The target is a cyclic nucleotide-binding domain-containing protein from Pseudomonadota.

Target sequence: MQHLEPVGKGTAIADEIFGLVGRSPFFAEFSREDISVLAGYMDVHRAQAGETIIRENDGGDFMLLIIEGAVDIFKKGMAGDQQHMTNVGPGMTLGEMSMIDGEPRFATCIATERTTFAVLHRDDMAKIILDHPSLGSKILVKLVSMLSQRLRQTSARLLQYMERGVA

Starting binder sequence: GLSRRERIELFRQILQQQRDEFIERRAARKRRRRRERRRRRRRGGGGDYDDLLDAADDIFDDIVDEAKEKAYENELNETDEEIESILSQ

This is the structural model for those sequences.
């Protein structure tokens, strides 16, 4: 991430971020004022096609919101080869789980084209909770909801796999 | 091979192990943060605002811990209900 081009502060693109609310599961129901405040805690970066934004198993204390561009998500398979999982675009978030619970990055995220994204750090979350508790509460509720849903989905897939019998 | 009941019981064991490991990693994280805060205070840092930030960060961690522990408890309870359903047939 430190090798990626810094672009500026999120305040400069608050209107663009607000325009993504309708396409963002994370920021659904956030007001324009919420986004304006939140943007002040975010830094904007750019990745060129082929650049890695997040690497599987790295530590990470930030999440990002894709503003423009597209990102491929890969996970290492059992043979050690990269397996393509999905492609995500503007309005989608990445890396929120590691920011929330401190666990290593789940997957590798690589830009497929020139991609602009806004970054929110875990330390900024502490400041938001302290200085803007209404906004902090909204973000925490969303993060907790996503964490619970991710565990349920992962558990359901593992149980399905085990019920079919891998033999 | 394993019966369906035995596979679900193995799944429960895996889920319980994942929960235990999560709790251990969160405890280690909390010990690291306490050491970092003590180090900062020895260097003369840590005014009232920094103390409030530490408290806010602790609230965030506590909410995350409680939410994930509840999520594991729900999954374990659902798994236990399925096992009980199989045993009652």
């Amino acid at each position: 991430m430190q090798h990626l081009e810094p672009v500026g502060k999120g305040t400069a693109i608050a209107d663009e971020i607000f325009g993504l609310v309708g396409r963002s599961p994370f920021f659904a129901e956030f007001s324009r004022e919420d986004i304006s405040v939140l943007a002040g805690y975010m830094d904007v970066h750019r990745a060129q096609a082929g650049e890695t934004i997040i690497r599987e198993n790295d530590g990470g204390d930030f999440m990002l919101l894709i503003i423009e561009g597209a990102v491929d998500i890969f996970k290492k398979g059992m043979a050690g080869d990269q397996q393509h999982m999905t492609n995500v675009g503007p309005g989608m978030t990445l890396g929120e789980m590691s920011m929330i619970d401190g666990e290593p990055r789940f997957a590798t995220c690589i830009a497929t084209e020139r991609t602009t994204f806004a970054v929110l750090h875990r330390d900024d979350m502490a400041k938001i909770i302290l200085d803007h508790p209404s906004l902090g509460s909204k973000i925490l509720v969303k993060l907790v909801s996503m964490l619970s849903q991710r565990l349920r989905q992962t558990s359901a897939r593992l149980l399905q796999y085990m019920e079919r019998g891998v033999a | 091979g394993l019966s369906r009941r035995e596979r679900i019981e193995l799944f429960r064991q895996i889920l319980q192990q994942q929960r235990d490991e999560f709790i251990e990693r969160r405890a280690a994280r909390k010990r690291r943060r306490r050491r970092e805060r003590r180090r900062r205070r020895r260097r003369g840092g840590g005014g009232d605002y920094d103390d409030l930030l530490d408290a806010a960060d602790d609230i965030f961690d506590d909410i995350v811990d409680e939410a994930k522990e509840k999520a594991y408890e729900n999954e374990l309870n659902e798994t236990d209900e399925e096992i009980e359903s199989i045993l009652s047939q």

All structures and binding effects described here are computational predictions, not measurements.

## Candidate 1: L52R

Binder L52, in helix 2, packs against target L130. Owing to L52R, the complex is predicted to strengthen, and this candidate becomes the current lead. R52 keeps the contact, and binder A56 now also reaches L130. The aliphatic stem of arginine can plausibly stand in for leucine while its charged tip stays solvated, though no new salt bridge accounts for the gain.

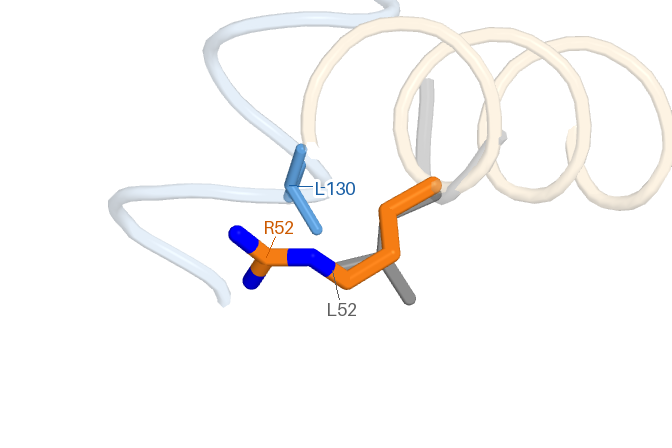
L52R is shown beside target L130, with the old side chain in gray, the new one in orange and target residues in blue. Each close-up shows one of several predicted models, with close polar atoms joined by dashes; the text follows the consensus of the predictions, so the two can differ.

## Candidate 2: R7K+F22W

In binder helix 1, R7 hydrogen-bonds to the backbone of target E163 and rests on G165, while F22 only grazes target D101 and E103. Introduced into the binder, R7K+F22W gives a predicted affinity that is conserved, and the lead stands. K7 lies against target E163 and V166, and W22 remains marginal. The new packing may offset the lost hydrogen bond.

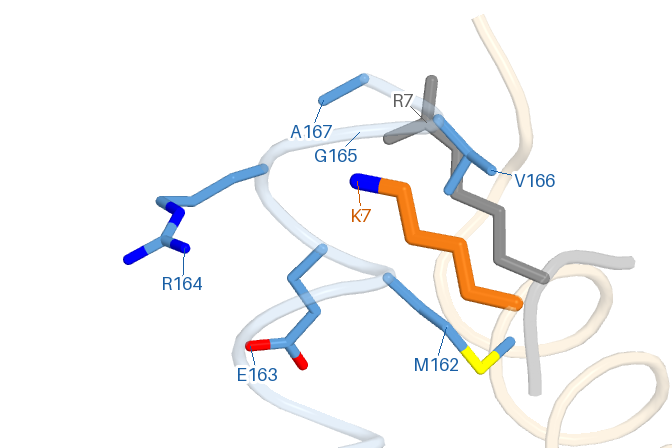
R7K is shown with target residues M162 through A167.

## Candidate 3: E75I

Binder E75, in helix 2, lies against target L151, R152 and S155. Introduced into the current lead, E75I produces no net change in predicted binding and is not kept. Isoleucine touches the same residues, which suggests that packing serves this position about as well without a negative charge.

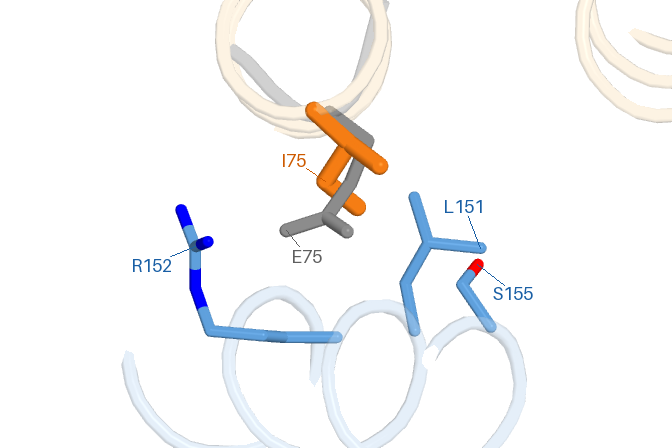
E75I is shown with target L151, R152 and S155.

## Candidate 4: F11L+L53W+V64F

Binder F11 contacts target S155, L158, L159 and M162. In helix 2, L53 contacts target A126, K127 and L130, and V64 contacts target I100 and D101. In simulations of the complex, the F11L+L53W+V64F variant is predicted to bind far less favorably than the current lead and is discarded.

L11 loses target M162, as does binder I14, and W53 loses target A126. F64 reaches a hydrophobic patch formed by target I100, L140, L143, V144 and L147. Thinner packing along helix 1 and added bulk on helix 2 could both contribute, but their effects cannot be separated here.

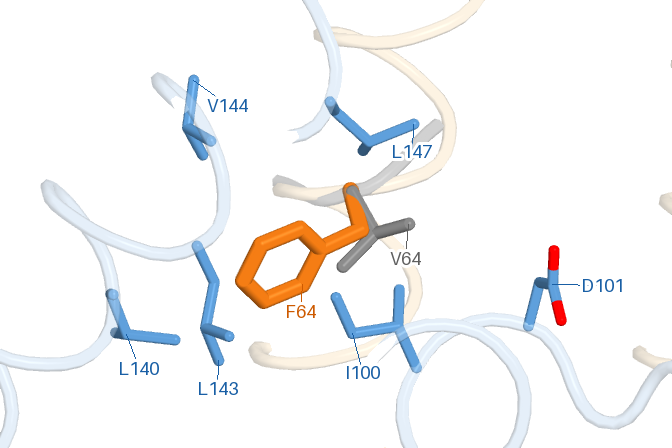
V64F is shown with target I100, D101, L140, L143, V144 and L147.

## Candidate 5: F22W

Binder F22, at the fringe of target D101 and E103, is now mutated alone. With F22W, the modelled complex stays about as stable as before, and the lead is unchanged. W22 merely brushes E103, and the hydrogen bond to the D101 backbone passes from binder R26 to R29. The larger ring seems too peripheral to add useful packing.

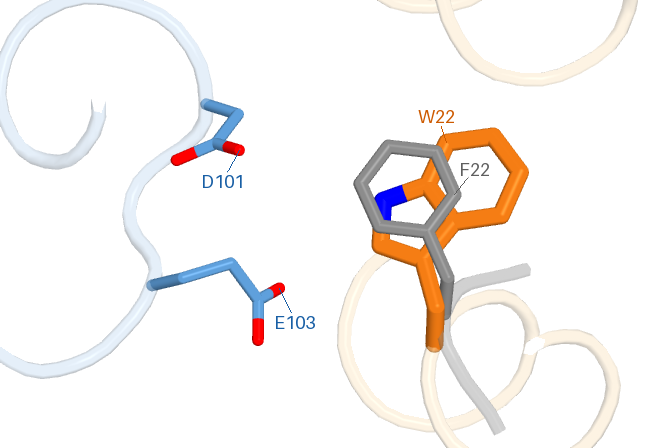
F22W is shown with target D101 and E103.

## Candidate 6: L10P+R25Q+I63M

In binder helix 1, L10 packs against target M162 and R25 forms a salt bridge with target E103. I63, in helix 2, lightly touches target L140 and V144. Introduced into the binder, L10P+R25Q+I63M gives a predicted affinity that is severely compromised, and the mutations are dropped.

M63 settles against target L140, but P10 largely withdraws from M162 and Q25 cannot keep the salt bridge. Proline also lacks the backbone NH that a helix needs. The helix 1 mutations are therefore the likelier causes, although neither is tested alone.

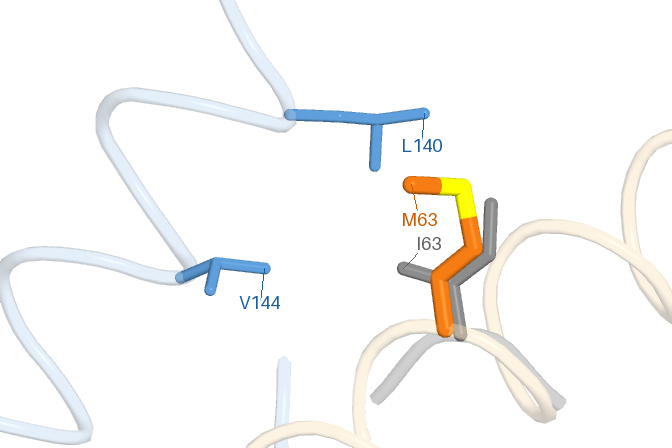
I63M is shown with target L140 and V144.

## Candidate 7: V64M+K68Q

In binder helix 2, V64 contacts target I100 and D101, while K68 pairs with D101 and rests on target L147. Introduced into the current lead, V64M+K68Q produces a gain in predicted binding, and both mutations are carried forward.

M64 extends across target I100, L143, V144 and L147. Q68 gives up the salt bridge and scarcely reaches L147. A long, flexible side chain covering the hydrophobic patch is a plausible source of the gain, but the result belongs to the pair.

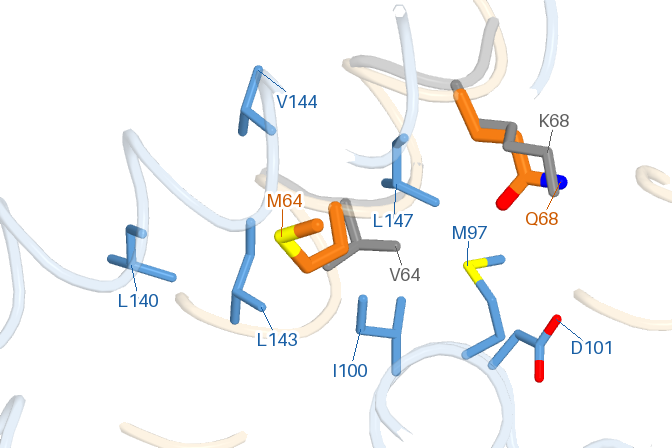
V64M+K68Q is shown with target M97, I100, D101, L140, L143, V144 and L147.

## Candidate 8: Y49R+D61A

In binder helix 2, Y49 packs against target L130 and hydrogen-bonds to D131, while D61 forms a salt bridge with target R122. In simulations, the Y49R+D61A variant is predicted to bind about as favorably as the current lead and is not adopted. R49 leaves L130 and forms a salt bridge with D131, whereas A61 hardly contacts R122. The ion pair gained may balance the one lost.

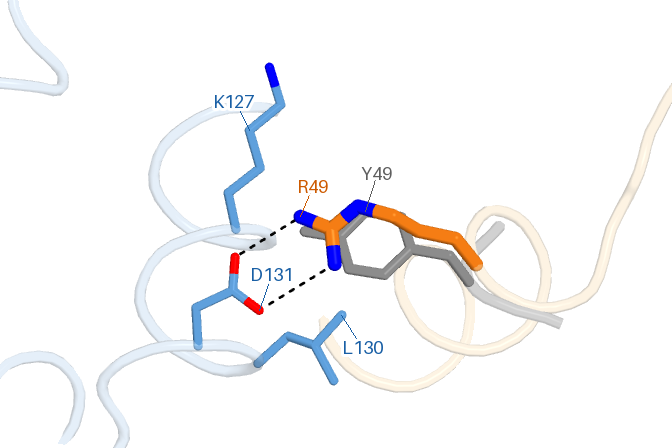
Y49R is shown with target K127, L130 and D131.

## Candidate 9: Y49R+D57E+E78K

Binder Y49 again starts against target L130 and D131. Binder D57, in helix 2, pairs with target R122, and E78, in the following loop, pairs with target R152. Owing to Y49R+D57E+E78K, the complex is predicted to strengthen, and this candidate becomes the current lead.

R49 bridges to target D131, and E57 keeps the R122 bridge, this time with binder D61 retained. The start of the binder also shifts: L2 touches target E163, R7 takes over the E163 salt bridge from R4, and L10 reaches target L159. However, E57 lies near target D123 and K78 near R152, both like-charge pairings. The favorable contacts presumably outweigh these, but no single mutation can be credited.

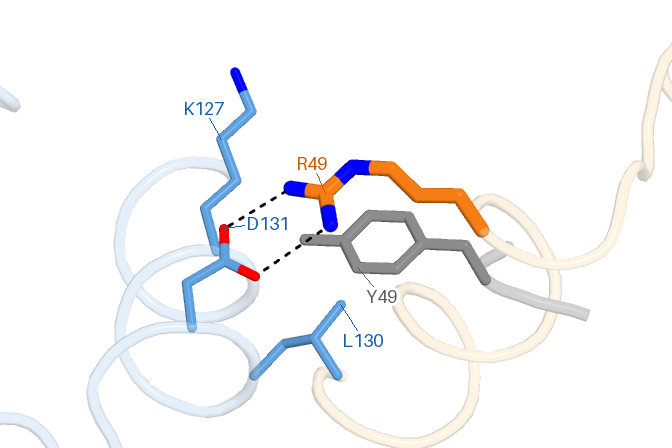
Y49R is shown with target K127, L130 and D131.

## Candidate 10: R34E+Y72F

Binder R34, in helix 1, has no persistent target contact, and Y72, in helix 2, packs against target L151. Introduced into the binder, R34E+Y72F gives a predicted affinity that is compromised, so the lead stands. E34 stays clear of the target and F72 keeps L151. Farther away, binder L2 loses target E163, the salt bridge to E163 returns from R7 to R4, and L10 loses target L159. The contacts at the mutated sites do not explain the decline.

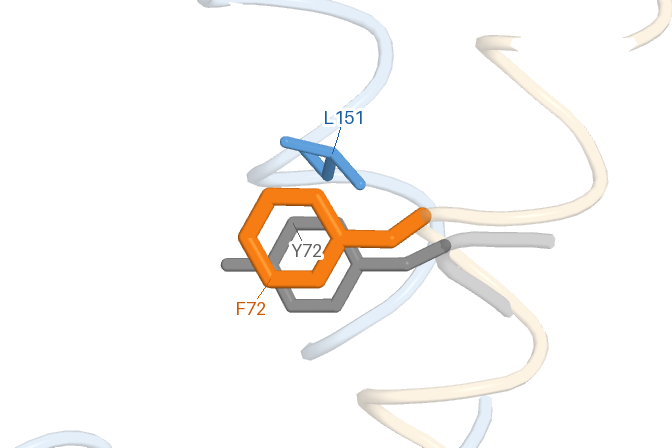
Y72F is shown with target L151.

## Candidate 11: L53H+D61N+K78N

Binder L53 packs against target A126, K127 and L130, D61 pairs with target R122, and K78 sits near target R152. Introduced into the current lead, L53H+D61N+K78N produces a large loss in predicted binding and is rejected. The binder can no longer be placed reliably, so its new contacts are unknown. A polar ring at a packing site and a neutralized partner for R122 are both possible causes.

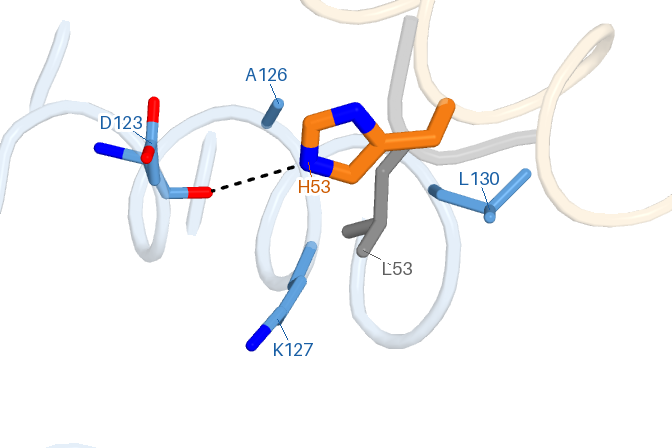
L53H is shown with target D123, A126, K127 and L130.

## Candidate 12: Y72F

Binder Y72, resting on target L151, is now mutated alone. In simulations, the Y72F variant is predicted to bind less favorably than the current lead and is not kept. F72 retains L151, while binder L2 again loses target E163 and R7 loses its salt bridge to it. Removing the hydroxyl is thus enough for a predicted loss without R34E. No hydrogen bond from that hydroxyl to the target is seen, so the mechanism is unclear.

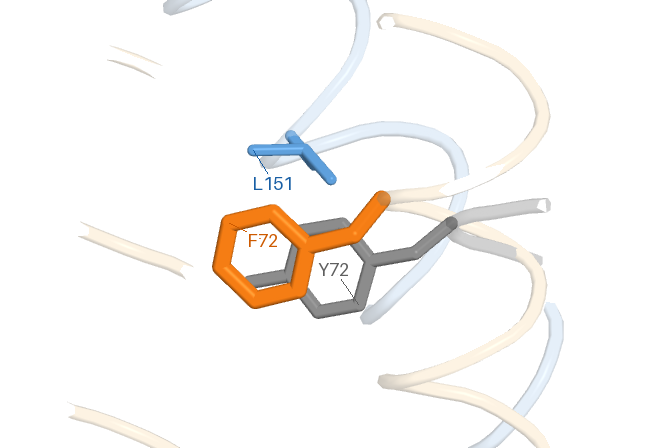
Y72F is shown with target L151.

## Candidate 13: M64F

Binder M64 covers target I100, L143, V144 and L147. Owing to M64F, the modelled complex weakens, and methionine stays. F64 keeps these contacts and adds target L140, but binder F60 loses target L143 and R25 loses its salt bridge to target D101. The rigid ring may crowd its neighbor where methionine can adapt, which could also have contributed to the result of candidate 4.

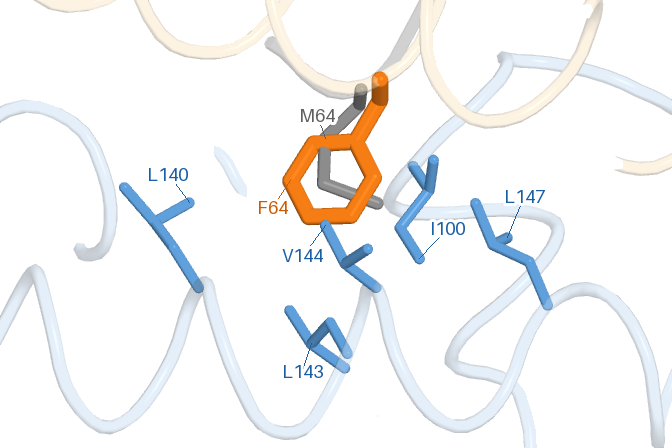
M64F is shown with target I100, L140, L143, V144 and L147.

## Candidate 14: R7Y+R29Q

Binder R7 packs against target L159 and forms a salt bridge with E163. Binder R29 hydrogen-bonds to the backbone of target D101, close to the like charge of R122. Introduced into the binder, R7Y+R29Q gives a predicted affinity that is conserved, leaving the lead in place. Y7 lies against target M162, E163 and V166, while binder R4 resumes the salt bridge. Q29 keeps the hydrogen bond without the charge. Neither arginine appears essential.

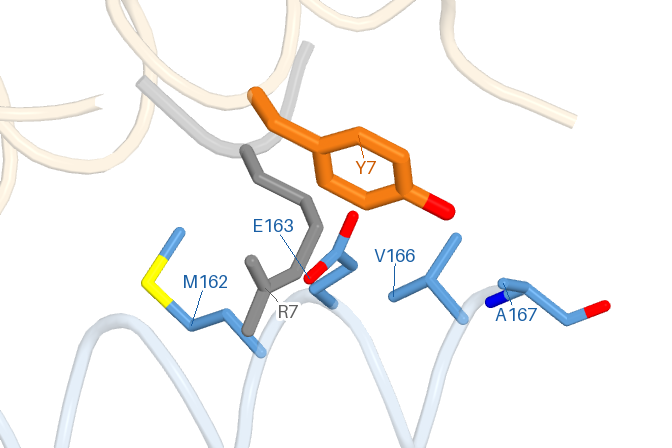
R7Y is shown with target M162, E163, V166 and A167, with the old binder laid onto the new pose.

## Candidate 15: Q68Y

In the current lead, binder Q68 hydrogen-bonds to target D101. Introduced into this design, Q68Y produces no net change in predicted binding and is not adopted. Y68 packs against target M97, I100, D101 and L147, but the hydrogen bond disappears. Binder M64 also loses L147, and F60 loses target L143. The ring seems to gain its packing at its neighbors' expense.

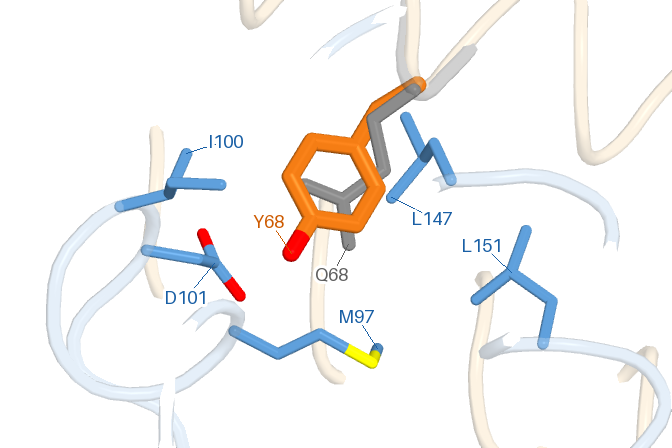
Q68Y is shown with target M97, I100, D101, L147 and L151.

## Final design and target preferences

The best design is candidate 9, which carries Y49R+L52R+D57E+V64M+K68Q+E78K. It is predicted to bind far better than the starting binder, and its interface is modelled with confidence.

Final binder sequence: GLSRRERIELFRQILQQQRDEFIERRAARKRRRRRERRRRRRRGGGGDRDDRLDAAEDIFDDIMDEAQEKAYENELNKTDEEIESILSQ

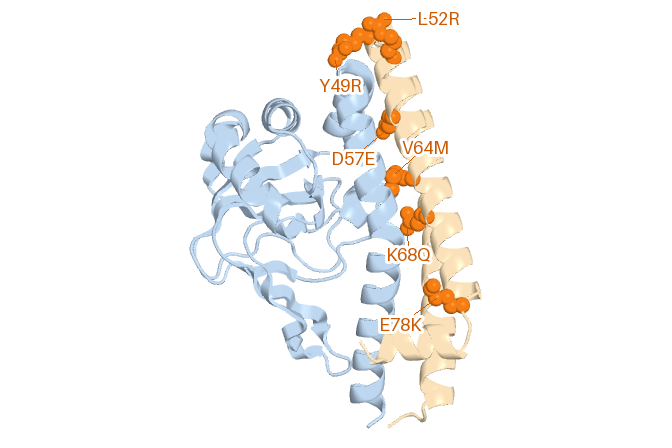
The final complex is shown with the target in pale blue, the binder in pale orange and the side chains that differ from the start as orange spheres.

The predictions favor a hydrophobic interface centered on binder helix 2. F60, never mutated here, contacts target I100, M125, I129, L140 and L143. Beside it, position 64 does better with flexible methionine than with phenylalanine. Near target L130, the favored design has arginine at 52 and leucine at 53, and against target L151, tyrosine at 72 is preferred to phenylalanine. Binder L10, F11 and I14 cover the target helix from S155 to M162.

Around this core, the favored design places arginine at 49 against target D131, acidic residues at 57 and 61 against target R122, and arginine at 25 against target D101 and E103. The separate value of these pairs is untested, as is that of K78. Binder positions 7, 22, 29, 68 and 75 tolerate the substitutions tried with little predicted effect.

The predictions argue against phenylalanine at 64 or 72. More tentatively, because these mutations appear only in combinations, they disfavor proline at 10, a smaller side chain at 11, loss of the charge at 25, and tryptophan or histidine at 53.